The site chosen on this Bartonella lysozyme posed a mixed chemical problem. Its helices present leucine, valine, isoleucine and aromatic side chains interspersed with glutamines, small hydroxyl groups and glutamates, so a binder has to cover greasy surface without stranding the polar groups beside it. All structures and binding effects described here were predicted by computation, and none is an experimental finding.

Target sequence: MRKISKEGLALIKQWEGLRLHAYEDAIGVWTIDYGHAVQAGEPIIQEGMKIIESQTETILEQDLKQFESTVEQAVTVPLTDQQFATLVSFCYNVGAEAFCNSTLLKKLNKGDYEFVLAELQKWISAGGKRL

Starting minibinder, 68 residues: MSELDRRIRRLAARLGISEAKLPMLTAFMPEDLRREFVEELERRPETHMTMDEAYEVYLEVLRRFRAR

The two are predicted to dock like this:
Amino acid sequence: MRKISKEGLALIKQWEGLRLHAYEDAIGVWTIDYGHAVQAGEPIIQEGMKIIESQTETILEQDLKQFESTVEQAVTVPLTDQQFATLVSFCYNVGAEAFCNSTLLKKLNKGDYEFVLAELQKWISAGGKRL
Amino acid sequence: MSELDRRIRRLAARLGISEAKLPMLTAFMPEDLRREFVEELERRPETHMTMDEAYEVYLEVLRRFRAR
């Protein structure tokens, strides 16, 4: 199973931002860390929950495992480590079902990297900020 | 981290772009275009640029590359 490189993990951390105290996201879902929410599994998030910095990377790495697997299984073209990390970040943010059904994935698997680059720019420009 | 990746991070800092956004976008550029894109941004005097503006610079670089 392919894992994100150290460099890729650092990029995802910067993209997601870190919160050490549980908060409600835009739709009322309890969230912590780099975007860990109830559907991601353990730890189970409760109002008032706090984590310490030494816990933060382990939670993120665990949360990313399913998305690493999803990207590895869905993509049929070679990926650099940085491309892999970028797609894992995209998959993490939009969800595995949305990623697997995306036009971005269809075009990527046809080697249309120009389309993929344009679609990523739209995503970055339209919703790259996290709420 | 490659030499080009370090230059991309310095550009993001200079231009006020997230240090995640610019590297993630450039990851899908062909290597020769990525290098020319970086060189083009380094020549520009701006200290602020949006991701949309950076993408337009990439499109200029791409057009020049295709005209060869």

In the starting model, the binder's second helix lay across the target's Leu11, Trp15, Gln82, Gln83 and Thr86 and reached Leu117. Its fourth helix followed the target from Glu114 to Ser125. Each variant was made from, and compared with, the working design, meaning the best binder up to that point.

## Variant 1: Phe28 to Ile and Met29 to Gln

For the variant combining Phe28 to Ile with Met29 to Gln, predicted binding deteriorated sharply. Phe28, on the second helix, had occupied a largely hydrophobic pocket lined by the target's Gln83, Thr86, Leu87, Tyr113, Val116, Leu117 and Leu120. Met29, in the following loop, had covered the target's Leu117. The new complex could not be placed reliably, and this pair alone could not apportion the blame.

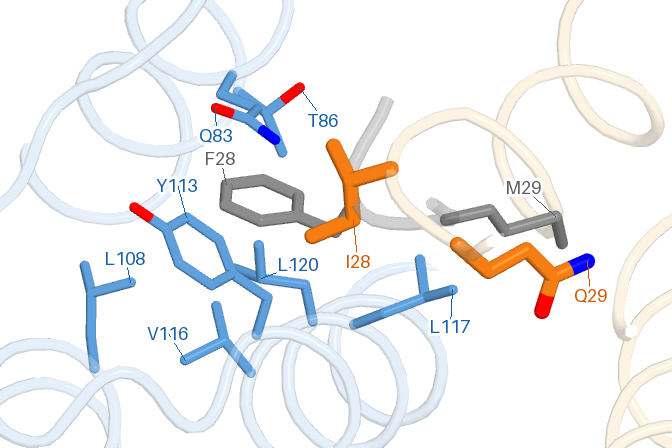
Phe28 to Ile and Met29 to Gln near the target's Thr86, Tyr113, Leu117 and Leu120, with old side chains gray, new ones orange and target residues blue. The close-ups each come from a single predicted structure, whose polar contacts are dashed; some don't hold up in repeat predictions, and the text doesn't count them.

## Variant 2: Tyr55 to Leu

Given Tyr55 to Leu, computed binding dropped steeply. From the fourth helix, the tyrosine had spanned the target's Leu117, Ala118 and Gln121, whereas leucine reached only Gln121. A flat ring probably covered this stretch of helix in a way that a shorter, branched chain could not.

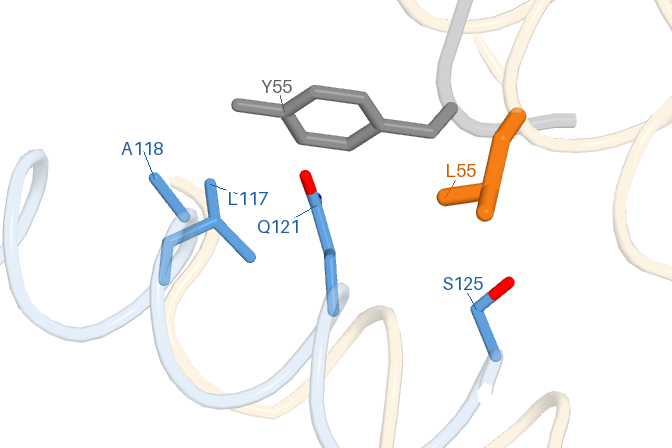
Tyr55 to Leu beside the target's Leu117, Ala118, Gln121 and Ser125.

## Variant 3: Phe28 to Ile

The model's verdict on Phe28 to Ile alone was severely impaired binding. Again no dependable arrangement of the complex emerged. Isoleucine is thoroughly hydrophobic, so the pocket around the target's Leu87, Val116 and Leu120 apparently also required the reach and shape of the phenyl ring.

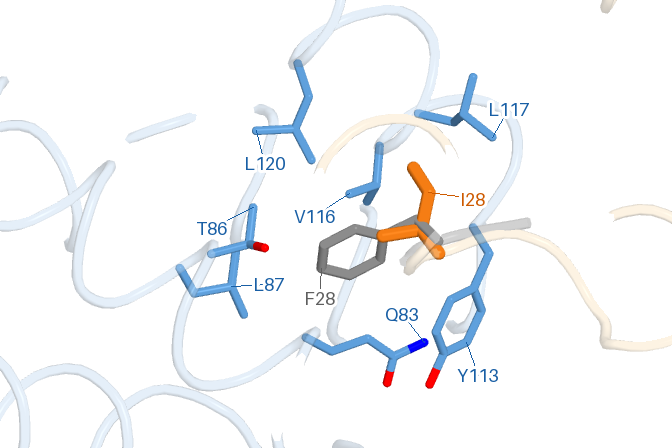
Phe28 to Ile, with the variant laid onto the earlier design's pose, among the target's Thr86, Leu87, Tyr113, Val116 and Leu120.

## Variant 4: Met29 to Ala

With Met29 to Ala, the binder was expected to bind far worse. Methionine had touched only the target's Leu117, yet without it the docking became uncertain. The long side chain may have sealed the edge of the pocket around binder Phe28, or supported the binder's own loop.

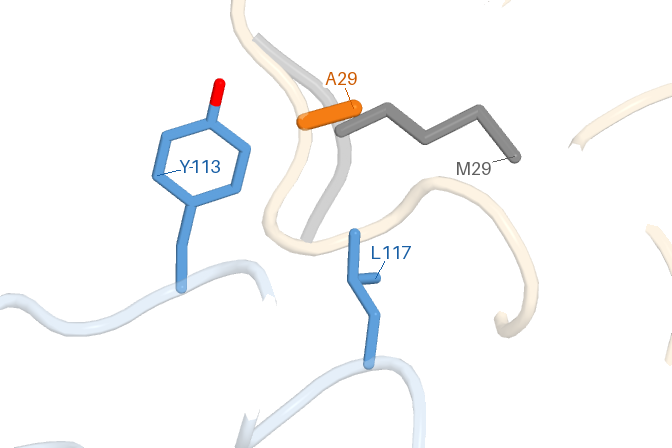
Met29 to Ala near the target's Tyr113 and Leu117.

## Variant 5: Met1 to Asn

As for Met1 to Asn, predicted binding was much like that of the working design, which was retained. The terminal methionine had only grazed the target's Glu7, and asparagine made no lasting contact, so there was evidently little to lose.

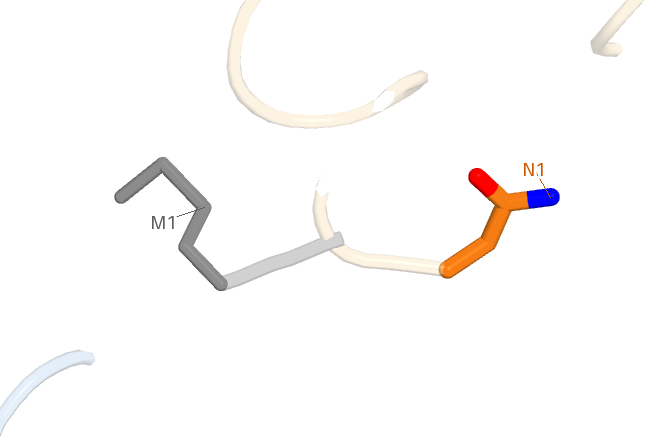
Met1 to Asn, with the old binder laid onto the new pose and no target residue near enough to draw.

## Variant 6: Ala27 to Ser and Met51 to Ile

For Ala27 to Ser together with Met51 to Ile, binding probably improved, and this became the working design. Serine, on the second helix, kept alanine's contacts with the target's Gln82 and Gln83, including a backbone hydrogen bond to Gln83, and added a hydrogen bond to Thr86. On the fourth helix, isoleucine gave up methionine's backbone hydrogen bond to the target's Gln121 but rested against Ser125 as well as Ile124.

Elsewhere, binder Glu19 met the target's Gln14, and binder Tyr55 left the target's Leu117. Either edit could have supplied the gain.

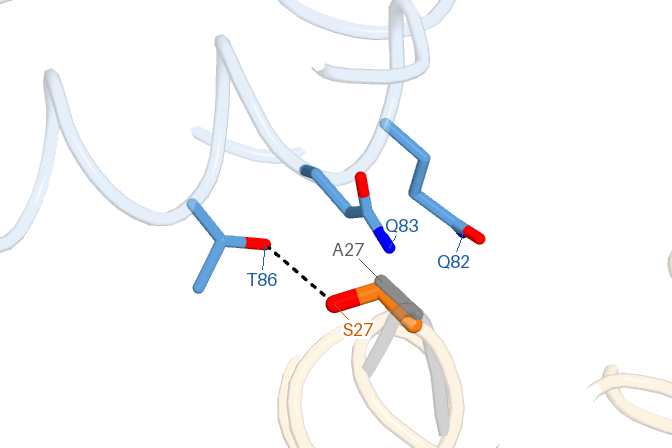
Ala27 to Ser beside the target's Gln82, Gln83 and Thr86.

## Variant 7: Leu25 to Ala and Ser27 to Gly

Given Leu25 to Ala and Ser27 to Gly, modelled binding fell a long way. Leucine had leaned on the target's Leu117 and Gln121, while alanine merely brushed Leu117 and Ile124. Glycine lost the hydrogen bonds to the target's Gln83 and Thr86 and most of the packing. Both edits thinned the second helix's binding face, and glycine may also have loosened the helix, but their effects were not separated.

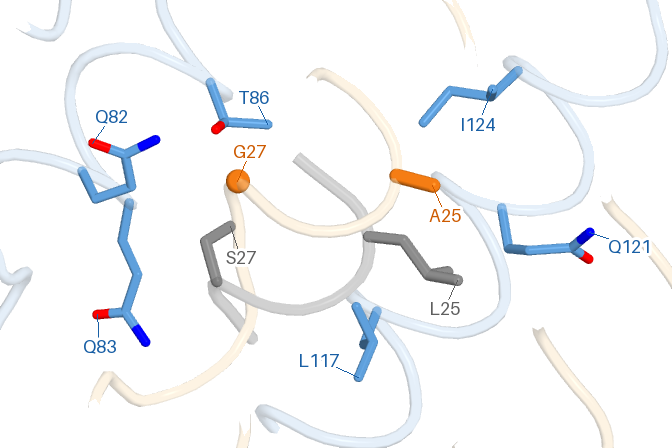
Leu25 to Ala and Ser27 to Gly opposite the target's Gln82, Gln83, Thr86, Leu117 and Gln121.

## Variant 8: Ser27 to Ala

The prediction for Ser27 to Ala was essentially unaltered binding, and serine stayed. The hydrogen bond to the target's Thr86 disappeared, while the contacts with Gln82 and Gln83 survived. Since this reversal left Met51 to Ile as the only change from the start, the earlier gain most likely came from the isoleucine, perhaps through a snugger fit against the target's Ile124 and Ser125.

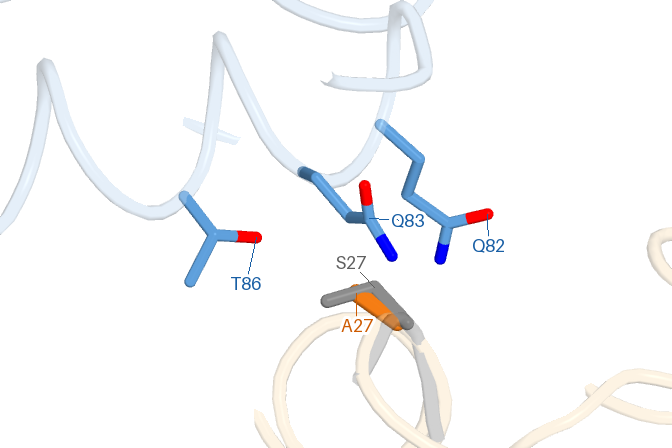
Ser27 to Ala beside the target's Gln82, Gln83 and Thr86.

## Variant 9: Leu25 to Tyr

With Leu25 to Tyr, the binder was expected to bind much worse. Tyrosine kept leucine's contacts with the target's Leu117 and Gln121 and even added Ile124, although binder Glu19 parted from the target's Gln14. Those contacts hardly explained the loss. Possibly the rigid ring was too bulky to let its neighbours settle.

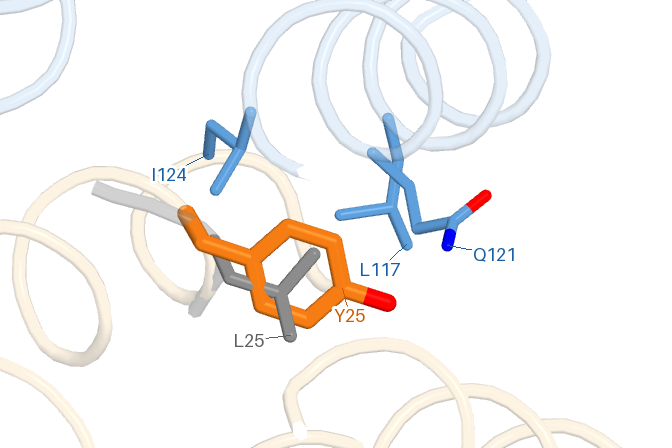
Leu25 to Tyr near the target's Leu117, Gln121 and Ile124.

## Variant 10: Glu19 to Asp and Tyr58 to Arg

As for Glu19 to Asp with Tyr58 to Arg, the model bound the target far more loosely and settled on no trustworthy orientation. Glu19, on the second helix, had rested against the target's Gln14, and Tyr58, on the fourth, against its Leu117. A charge is a poor cover for leucine, but aspartate is also shorter than glutamate and less suited to a helix, so either edit could have been responsible.

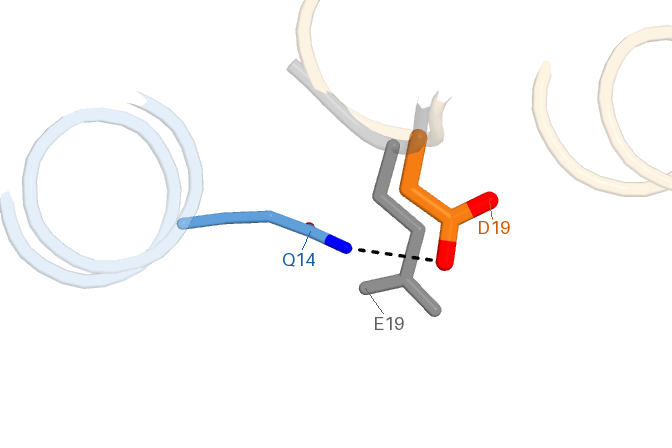
Glu19 to Asp near the target's Gln14.

## Variant 11: Tyr55 to Leu

For Tyr55 to Leu, now in the design carrying Ser27 and Ile51, predicted binding deteriorated greatly. Leucine kept the contact with the target's Gln121 and added Ser125, but the surroundings shifted. Binder Asp52 lost its hydrogen bond to that glutamine, and binder Ile51 left that serine. New contacts elsewhere did not compensate, suggesting that the ring had helped seat the fourth helix.

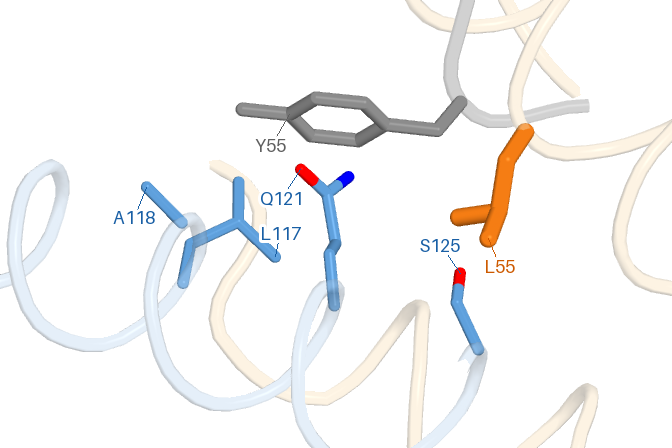
Tyr55 to Leu against the target's Leu117, Ala118, Gln121 and Ser125.

## Variant 12: Pro23 to Val

Given Pro23 to Val, computed binding rose, and the edit was carried forward. Both side chains lay against the target's Leu11, but valine restored a backbone NH within the second helix and may have let it sit differently. Binder Ala20 gained a backbone hydrogen bond to the target's Gln14 as binder Glu19 lost contact there. Binder Asp5 gained a hydrogen bond to the target's Gln82, while also approaching the like charge of its Glu7.

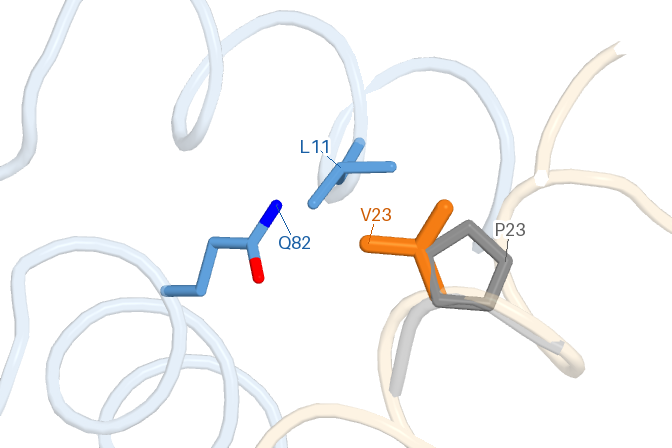
Pro23 to Val beside the target's Leu11 and Gln82.

## Variant 13: Ala13 to Arg

For Ala13 to Arg, the model returned about the same binding, and the edit was not kept. Neither residue engaged the target steadily from this spot on the first helix. Binder Asp5 moved away from the target's Glu7, with no evident benefit.

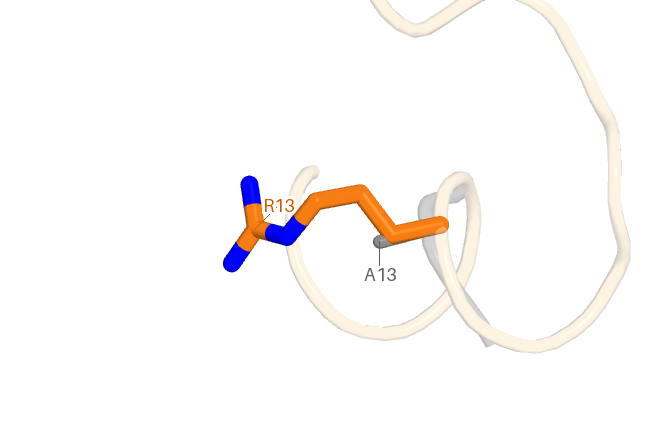
Ala13 to Arg, with no target residue close enough to be drawn.

## Variant 14: Ser27 to Ala

With Ser27 to Ala in the design carrying Val23, the binder was expected to bind no differently, so serine remained. Once more the hydrogen bond to the target's Thr86 went while the Gln82 and Gln83 contacts held. That bond may only have repaid the cost of taking the hydroxyl out of water.

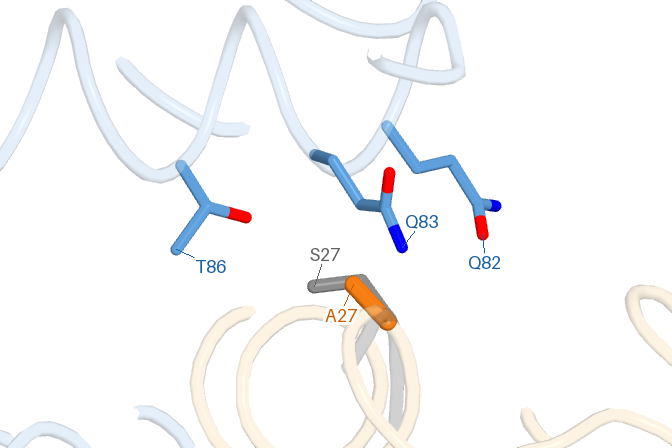
Ser27 to Ala facing the target's Gln82, Gln83 and Thr86.

## Variant 15: Tyr55 to Asp

As for Tyr55 to Asp, predicted binding was very much looser. Aspartate scarcely reached the target's Gln121, on which the ring had rested. Binder Leu25 also lost the target's Leu117, and binder Ile51 its Ser125. As with leucine, removing the ring seemed to unsettle the neighbours, here with the added burden of a charge near nonpolar surface.

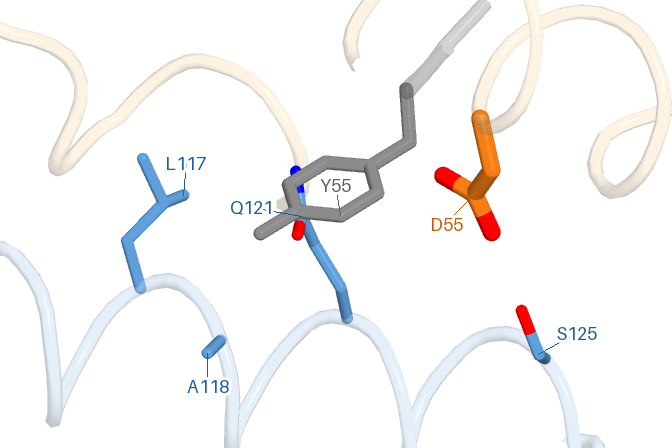
Tyr55 to Asp near the target's Leu117, Ala118, Gln121 and Ser125.

## Variant 16: Lys21 to Ala

For the Lys21 to Ala variant, binding probably improved, and it became the working design. Lysine, on the second helix, had lain against the target's Trp15 and Ile124, and alanine kept only Trp15. However, binder Met24 now reached the target's Trp123 and Ile124, and binder Phe28 its Leu79. Removing a long, charged side chain plausibly let these hydrophobic residues settle closer.

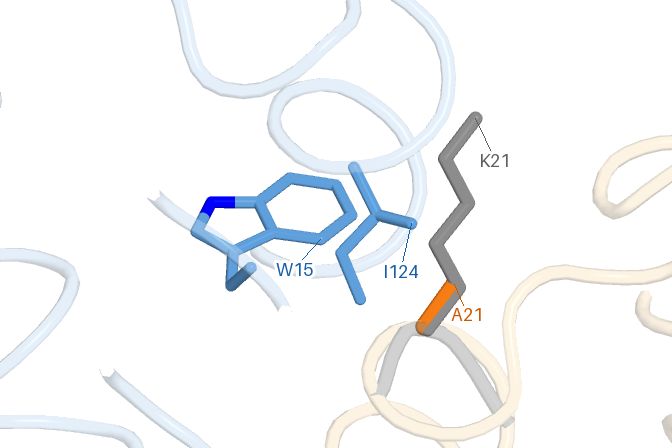
Lys21 to Ala beside the target's Trp15 and Ile124.

## Variant 17: Ser27 to Thr

Given Ser27 to Thr, modelled binding stayed level, and the edit was not adopted. Threonine hydrogen-bonded to the target's Gln82 instead of Thr86, which it still touched, and kept the backbone bond to Gln83. Binder Met24, Leu25 and Phe28 slipped from the target's Leu11, Leu117 and Thr86, respectively, so the extra methyl seemed to rearrange the packing without net gain.

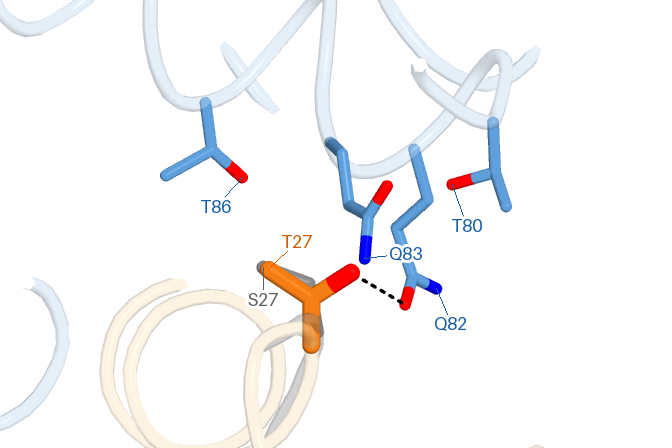
Ser27 to Thr among the target's Thr80, Gln82, Gln83 and Thr86.

## Variant 18: Tyr55 to Phe

The prediction for Tyr55 to Phe was practically unchanged binding, and tyrosine was retained. Phenylalanine covered the target's Ala118 and Gln121, as tyrosine had, and also touched Leu117. Set beside the leucine and aspartate variants, this indicated that the ring mattered and its hydroxyl was dispensable.

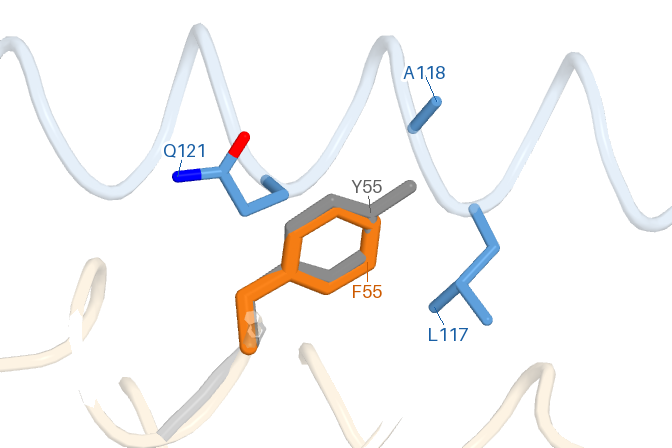
Tyr55 to Phe against the target's Leu117, Ala118 and Gln121.

## The resulting design

The best design overall was variant 16, which carried Lys21 to Ala, Pro23 to Val, Ala27 to Ser and Met51 to Ile. It was predicted to bind far better than the starting binder, with a confidently modelled interface.

Final sequence: MSELDRRIRRLAARLGISEAALVMLTSFMPEDLRREFVEELERRPETHMTIDEAYEVYLEVLRRFRAR

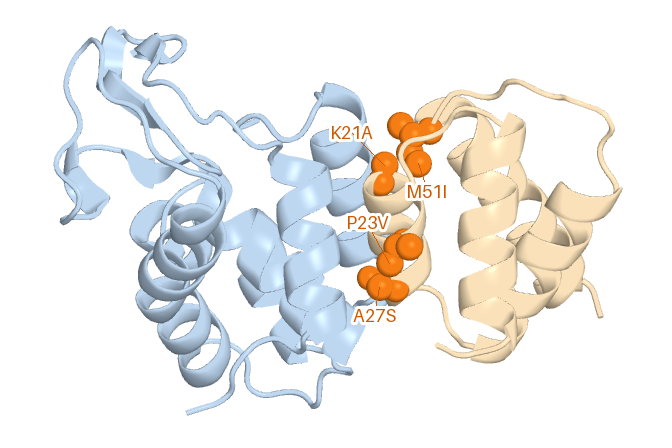
The whole final complex, with the target pale blue, the binder pale orange and the side chains that differ from the start as orange spheres.

## What this target wants from a binder

The predictions favored phenylalanine at binder position 28, in the pocket around the target's Leu87, Tyr113, Val116 and Leu120, and an aromatic ring at 55, over its Ala118 and Gln121. They also favored keeping binder Met29 and Leu25 against the target's Leu117. Binder Tyr58 lay there too, though it was never edited alone.

Around these anchors, compact hydrophobic residues fared best: alanine at 21 by the target's Trp15, valine at 23 on its Leu11, and isoleucine at 51 on its Ile124 and Ser125. Position 27 accepted alanine, serine or threonine, and positions 1 and 13 tolerated the polar replacements tried. Binder Met24, the hydrogen bonds from binder Asp52 to the target's Gln121 and Ser125, and the salt bridge from binder Arg66 to its Glu114 all featured in the final model but were not tested directly.

The changes to avoid, on these predictions, were trading the ring at 28 or 55 for a smaller, nonaromatic side chain, trimming Met29, and putting tyrosine at 25, even though it touched more of the target.